A lysine in the middle of the binding site on this target, a thioredoxin domain-containing protein, was held by both chains of the starting antibody Fv. All structures and binding effects described here were inferred by computation, and none was observed in an experiment.

Target: MRKIVICGAKWCTPCKHVLNTLRVQVEQERPGTTEYIDLQEEPQAIDKYKVYKIPMVILEEDGKPLRSYVGTYPNHLEIVKWLKGELNDRDL

Starting Fv: VH: EVKLQESGGGLVQPGGSMKLSCVASGFSISGYEMSWVRQSPEKGLEWVAEIYPKAQGGATHYAESVKGKFIISRDDSKSRLYLQMNSLRAEDTGIYYCVLLDSEETIRTYWGQGTSVTVSS VL: DIQLTQSPAFMAASPGEKVTITCSVSSSILNILLHWYQQKSETSPKPWIYGAFKLVSGVPVRFSGSGSGTSYSLTISSMEAEDAATYYCQQNSASYTTFGGGTKLEIK

Backbone model:
Amino acid sequence: MRKIVICGAKWCTPCKHVLNTLRVQVEQERPGTTEYIDLQEEPQAIDKYKVYKIPMVILEEDGKPLRSYVGTYPNHLEIVKWLKGELNDRDL
Amino acid sequence: EVKLQESGGGLVQPGGSMKLSCVASGFSISGYEMSWVRQSPEKGLEWVAEIYPKAQGGATHYAESVKGKFIISRDDSKSRLYLQMNSLRAEDTGIYYCVLLDSEETIRTYWGQGTSVTVSS
Amino acid sequence: DIQLTQSPAFMAASPGEKVTITCSVSSSILNILLHWYQQKSETSPKPWIYGAFKLVSGVPVRFSGSGSGTSYSLTISSMEAEDAATYYCQQNSASYTTFGGGTKLEIK
């Protein structure tokens, strides 16, 4: 199953922006397809997703990270198409 | 080995423009985040701008002090990074470094030697 | 905004002395975002310690990094003449990067 994972921290203003824009937009179209990980509470996710900057958005399928984004992100409509299986991760 | 070389600095009058260039020798920059960092005695090290790989959307971000004045860009086919600087003021004086971030296995930056920019009447 | 305050701004140490340089961060951050640079006169900054703890390849093992949250340190277990330099801490997030003001370390 496809989902997006968002890695961040509570102090991170750009992370709050992603949560209040991208995450909200994706959840409105496809509820239950996003996950937020606070890296201060779940530091093991740092190694799993190879986090080096935050926020980081990860396209995940069947528990496996496929592609990650730092600094910019696909718009929510493209992410929704990917979540539905209408695009592959290379199209984003 | 990653080698970065900046060029294009020099003396410029306040209000003037200048374009800095950085070339990576024998190395493709296409998959890497690039940035400009400047240094002056008054402010020390100051991040100026960053640009992400084109495959990740090519987003740019700027320090507030240069937003609207500076434009970062890249030409991956030539392994070059650029900084167009407009409306220059005395506080933009400093040494400008080209920086590449490699985060594949470790978190490491590579820095050029810098190019000097002097904004003076 | 995240502010980094280095302390001391200047110090001198004799050969063999233990040296500790501190970087205070205005908000608790992740260790992976905190880095140290060494800069010698007339050269560009060189990456020195990344992710708060990890030495860049080629950095002598007498250097170490420590800390978490709002307080980080660079330590030299036994000062050598070639360690005289200015040291900077840095935090690096996706759209926001800041440096400390630097600590100038001289040999006595």

Numbering is sequential along each chain. The prefixes H: and L: mark the binder's heavy and light chains, and target residues have no prefix.

That lysine, K53, formed salt bridges with H:E33 and H:E50 and hydrogen bonds with H:Y52, L:N92 and the backbone of L:S93. Its neighbour on the target, Y52, lay against H:L101, H:S103 and H:I107 of CDR-H3, while I54 made a backbone-to-backbone hydrogen bond with L:A94 of CDR-L3. CDR-L1 covered a largely nonpolar surface including W11, L39, I46 and V51, and CDR-H2 followed the stretch from R67 to T72. Each candidate was compared with the parent sequence, the best design up to that point.

## Candidate 1

H:E33T/L:A94I ranked far lower than the parent sequence. The complex could not be modelled with confidence, so the new contacts were unknown. Threonine could not have kept the salt bridge from H:E33 to K53, and a branched isoleucine may have crowded the backbone pairing with I54. Either could account for the result.

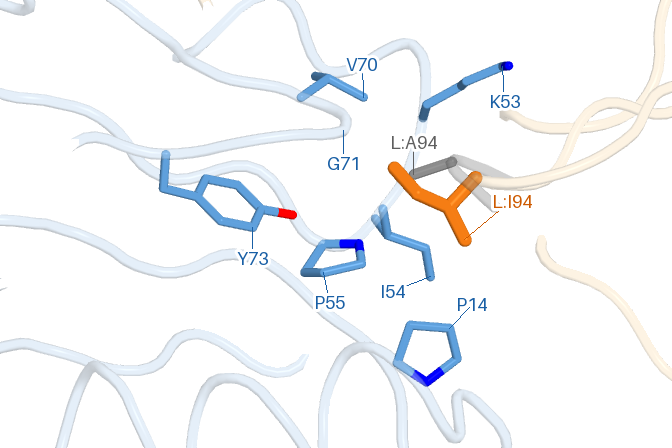
L:A94I near K53, I54 and V70, with the old side chain in gray, the new one in orange and target residues in blue. Each close-up shows one of several predicted models, with close polar atoms joined by dashes; the discussion ignores those that don't recur across predictions.

## Candidate 2

L:L33E, in CDR-L1, was predicted to improve binding and was carried forward. The leucine had rested on W11 and I54, whereas the glutamate lay along K53 and hydrogen-bonded to the I54 backbone. Nearby, L:I32 gained contact with target Y52, and L:S28 settled against W11 as L:I2 and L:I29 drew away from it. An acid probably suited this spot because it could accept a backbone hydrogen bond close to a positive charge.

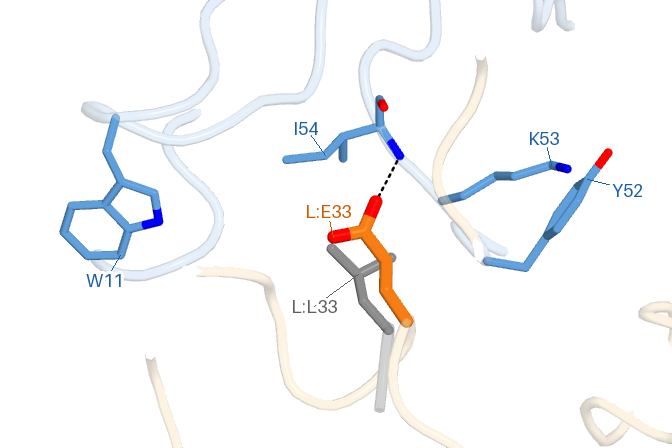
L:L33E with target W11, Y52, K53 and I54.

## Candidate 3

H:G57A/L:E33I gave a large predicted loss. Isoleucine only grazed target Y52 and K53, without the glutamate's hydrogen bond, and L:S28 no longer rested on W11. In CDR-H2, H:G57A exchanged a faint contact with Y69 for one with T72. Removing the glutamate seemed the likelier cause, since leucine had also ranked below it.

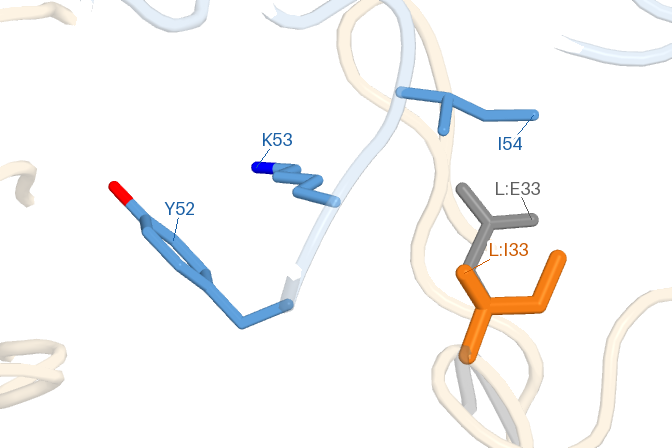
L:E33I beside target Y52, K53 and I54.

## Candidate 4

L:I32R/L:S93P was predicted to impair binding severely, and no reliable arrangement emerged. Arginine put a charge where L:I32 had nestled among target I46, V51 and Y52. Proline restricted a piece of CDR-L3 backbone that had hydrogen-bonded to K53. Both were plausible liabilities, but their effects could not be separated.

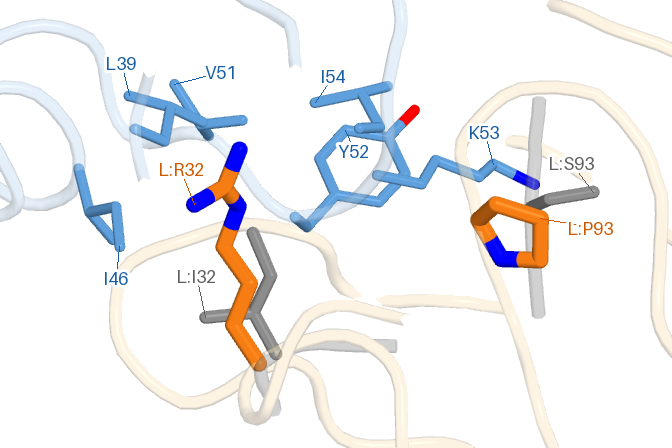
L:I32R/L:S93P laid onto the earlier design's pose, near target I46, V51, Y52 and K53.

## Candidate 5

With H:E33F/L:I29V, the design ranked much lower and could not be placed confidently on the target. L:I29 had only brushed W11, so shortening it looked minor. Phenylalanine, like threonine before it, removed a charged partner of K53 from CDR-H1, which suggested that the salt bridge mattered, although neither replacement was tried alone.

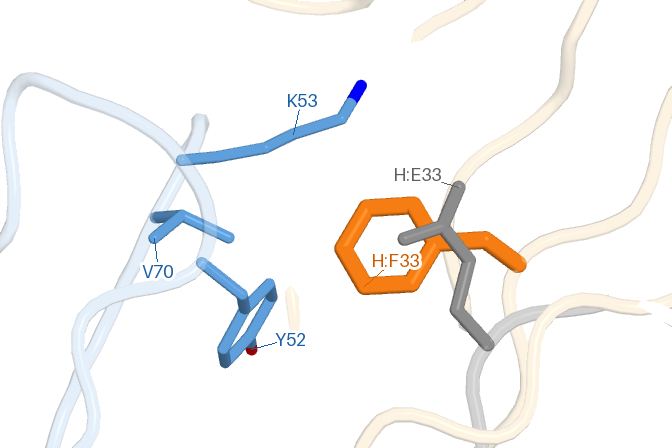
H:E33F with target Y52, K53 and V70.

## Candidate 6

H:I107V left the ranking essentially unchanged, and the parent sequence was retained. Isoleucine had leaned on target Y52, which the shorter valine hardly reached. Close contact from this part of CDR-H3 apparently contributed little.

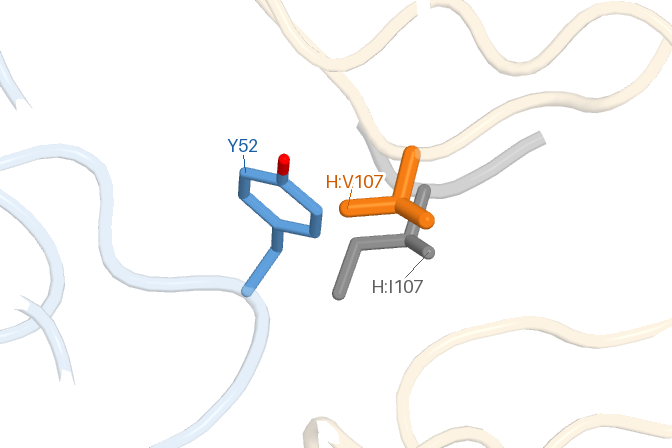
H:I107V next to target Y52.

## Candidate 7

A large predicted loss followed H:S103L/L:S93F, with no dependable model of the complex. Both serines had sat at the centre of the site, H:S103 against target Y52 and L:S93 with its backbone bonded to K53. There may have been too little room for one or both of the bulkier side chains.

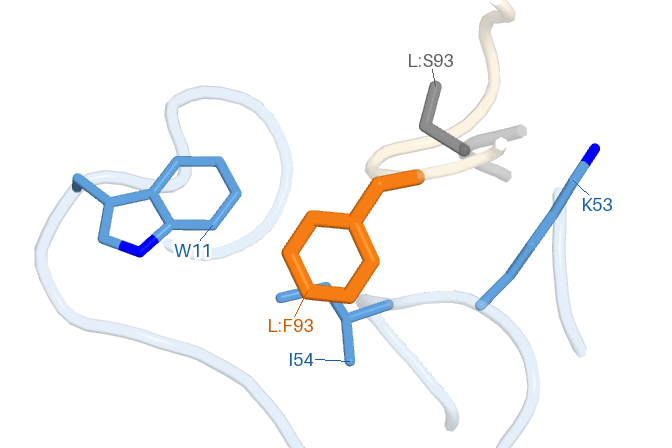
L:S93F near target W11, K53 and I54.

## Candidate 8

L:L30R on its own ranked far lower. The leucine had fitted against L39 and I54, but the arginine found no lasting partner, and the Fv adopted a different pose. This hydrophobic patch probably could not compensate a charged group for the water it would have to shed.

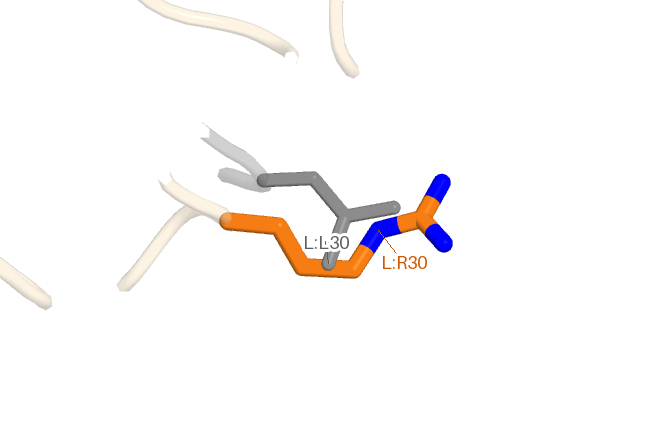
L:L30R with the old binder laid onto the new pose, where no target residue is close enough to be drawn.

## Candidate 9

H:S103V/L:I29F was predicted to impair binding greatly, and the binding geometry became uncertain. Valine replaced a small polar side chain against target Y52, while phenylalanine enlarged a residue that had scarcely met W11. Those contacts did not readily explain so large an effect, though the ring might have distorted CDR-L1.

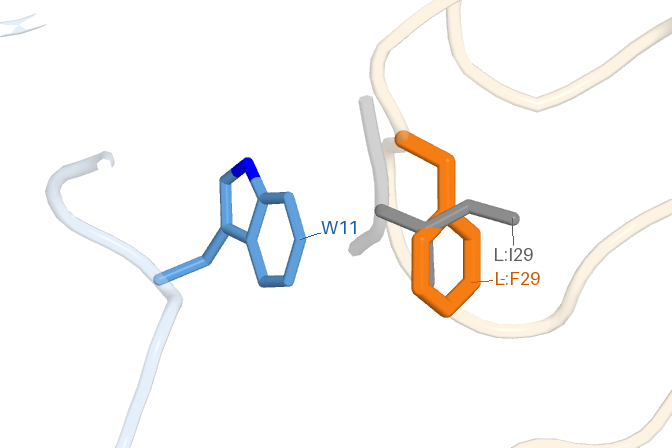
L:I29F beside target W11.

## Candidate 10

H:Y52G/L:N92H also ranked far lower, without a trustworthy pose. Both original residues had touched K53 and hydrogen-bonded to it, and H:Y52 had covered V70 as well. Glycine presumably left a gap where the ring had been, and histidine may have fitted poorly beside the lysine.

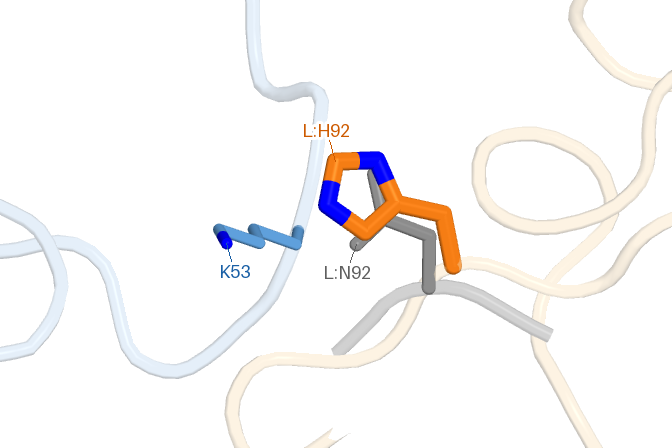
L:N92H next to target K53.

## Candidate 11

H:A55S/L:N92V produced a predicted gain, and both substitutions entered the parent sequence. H:S55 kept the backbone hydrogen bond that alanine had made to R67. L:V92 stayed against K53 but gave up the asparagine's hydrogen bond, which was evidently dispensable here. H:E33 gained packing with target Y52, as did L:E33 with I54. Valine may have suited the lysine's aliphatic stem, but neither substitution could be credited separately.

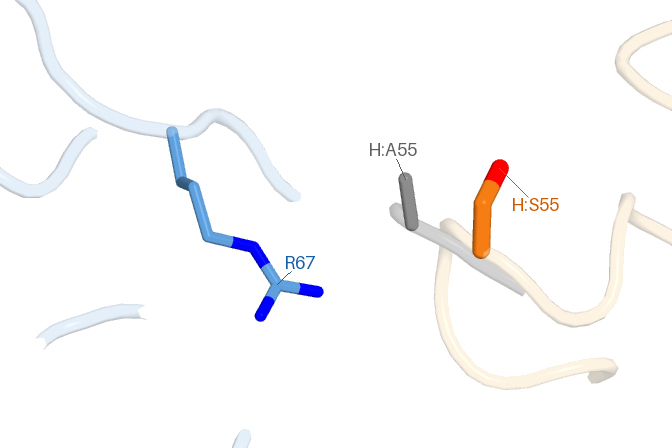
H:A55S beside target R67.

## Candidate 12

For H:Y52W/L:I32V the predicted loss was large, and the Fv found no well-defined position. Tryptophan lacked the hydroxyl that let tyrosine bond to K53 and needed more space over V70 and G71. Valine offered less surface to target I46, V51 and Y52. Although both changes were conservative, either might have spoiled a close fit.

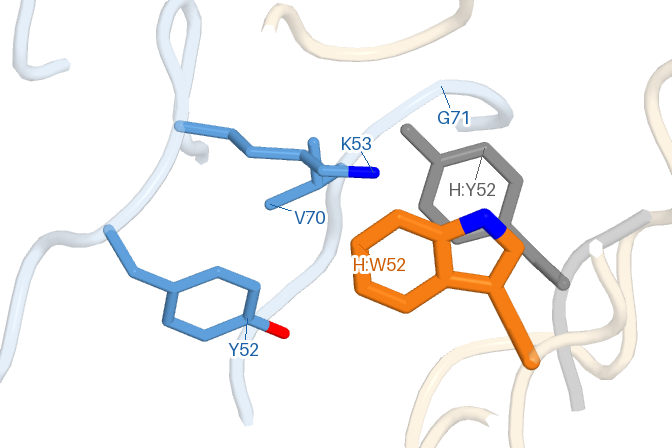
H:Y52W among target Y52, K53, V70 and G71.

## Candidate 13

H:S103T ranked about level with the parent sequence and was not adopted. Threonine met target Y52 as serine had, although H:E33 lost its hydrogen bond and packing with that ring. The position thus seemed to tolerate a branched side chain, at least a small one with a hydroxyl.

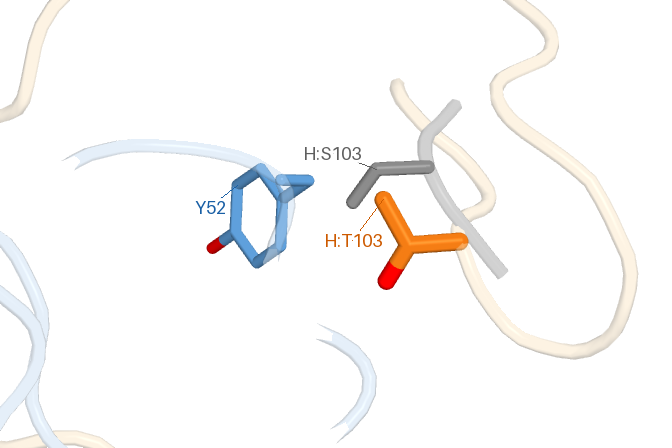
H:S103T against target Y52.

## Candidate 14

L:L30F ranked lower. Leucine had by then been in contact with A9, L39, Q40 and I54; phenylalanine kept L39 and Q40 but traded the others for W11 and I46. The backbone bond between L:A94 and I54 disappeared, along with the packing of H:E33 against target Y52. The larger ring probably shifted the Fv, at a cost that new hydrogen bonds from H:Q56 to target Y52 and S68 did not repay.

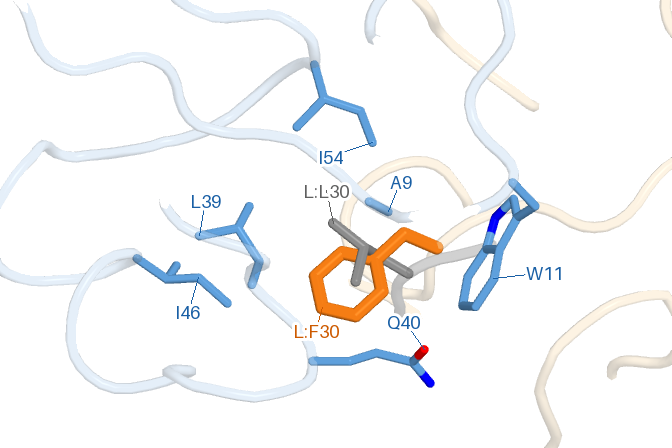
L:L30F with target A9, W11, L39, Q40, I46 and I54.

## Candidate 15

H:Y52E/H:S103D was predicted to impair binding sharply. H:E52 still touched V70 but lost G71 and the hydrogen bond to K53, and it formed no salt bridge instead. H:D103 only skimmed target Y52, with which H:E33 also lost its hydrogen bond and packing. L:S28 and L:L30 gained contacts with W11, evidently too little to compensate. Extra negative charge near the lysine seemed a poor substitute for fit.

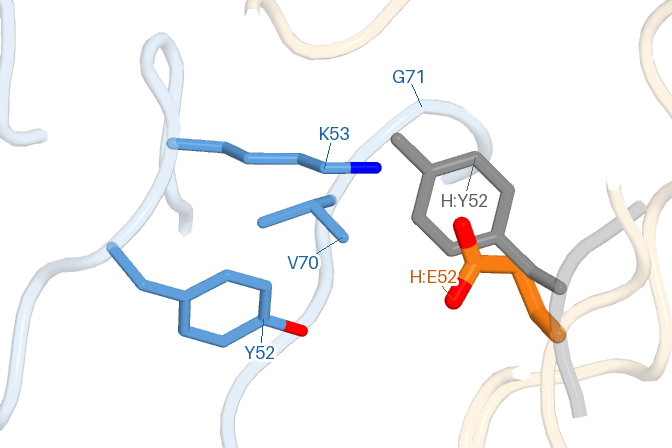
H:Y52E near target Y52, K53, V70 and G71.

## Candidate 16

H:L101H/L:L30R ranked far below the parent sequence and yielded no convincing complex. Histidine put a polar ring where leucine had met target Y52, and arginine again replaced the leucine facing L39 and I54. Because L:L30R alone had already given a large predicted loss, little could be learned about H:L101H.

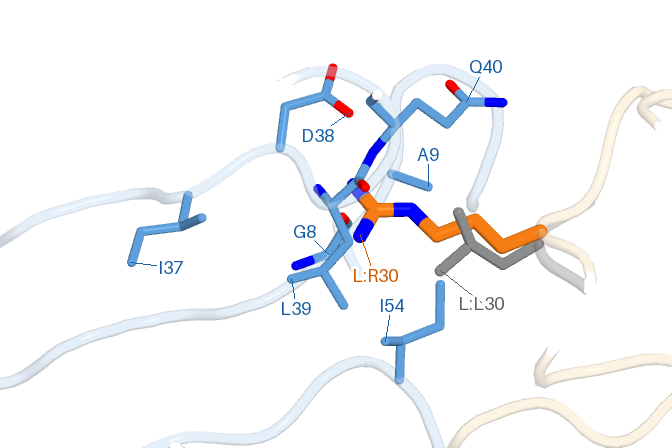
L:L30R laid onto the earlier design's pose, near target A9, L39, Q40 and I54.

## Candidate 17

H:G58Y/L:S95F was predicted to improve binding, and both substitutions were kept. In CDR-L3, serine had hardly reached P14, whereas phenylalanine lay against both P14 and Y73, whose rings are good partners for an aromatic side chain. Neither H:G58 nor H:Y58 made a persistent target contact, but nearby H:Q56 now met Y69 and hydrogen-bonded to the backbone of S68 and V70. The gain could have come from the new ring contacts, an adjustment of CDR-H2, or both.

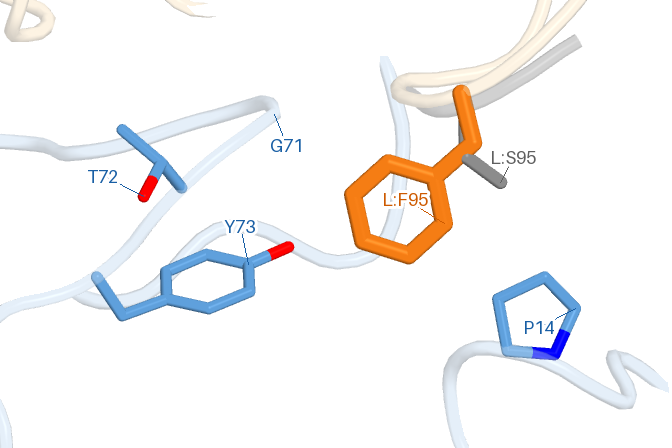
L:S95F with target P14, G71, T72 and Y73.

## The final design and what the predictions favored

The best design carried H:A55S/H:G58Y/L:L33E/L:N92V/L:S95F. It ranked far higher than the starting Fv, and its interface was predicted with confidence.

Final Fv: VH: EVKLQESGGGLVQPGGSMKLSCVASGFSISGYEMSWVRQSPEKGLEWVAEIYPKSQGYATHYAESVKGKFIISRDDSKSRLYLQMNSLRAEDTGIYYCVLLDSEETIRTYWGQGTSVTVSS VL: DIQLTQSPAFMAASPGEKVTITCSVSSSILNIELHWYQQKSETSPKPWIYGAFKLVSGVPVRFSGSGSGTSYSLTISSMEAEDAATYYCQQVSAFYTTFGGGTKLEIK

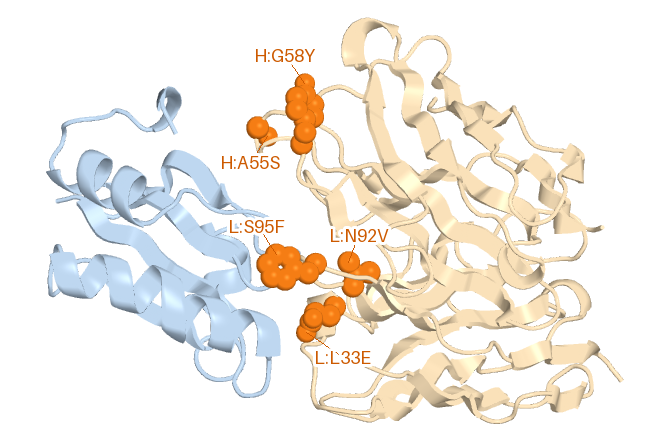
The whole final complex, with the target in pale blue, the binder in pale orange and the side chains that differ from the start as orange spheres.

At the centre of the site, the predictions favored enclosing K53 with acids at H:E33 and H:E50, a hydrogen-bonding tyrosine at H:Y52 and a compact nonpolar residue at L:V92, although the evidence for these came from contacts and paired substitutions. Glutamate was preferred to leucine at L:33 in a direct comparison; in the final model it rested against I54, so its earlier hydrogen bond may not have been the whole reason. Small residues at L:S93 and L:A94 went with a preserved backbone pairing to I54. Around target Y52, H:L101 stayed hydrophobic, serine or threonine served at H:103, and isoleucine or valine at H:107.

On the flanks, the models favored medium-sized aliphatic side chains at L:L30 and L:I32 for the surface formed by L39, I46, V51 and I54. The best design also had an aromatic L:F95 against P14 and Y73, and polar contacts from H:S55, H:Q56 and H:H61 along R67 to G71.

The clearest things to avoid were arginine and, less severely, phenylalanine at L:30. Every pair that replaced H:E33, H:Y52, L:I32 or L:S93 also brought a large predicted loss, so the predictions favored leaving those residues in place.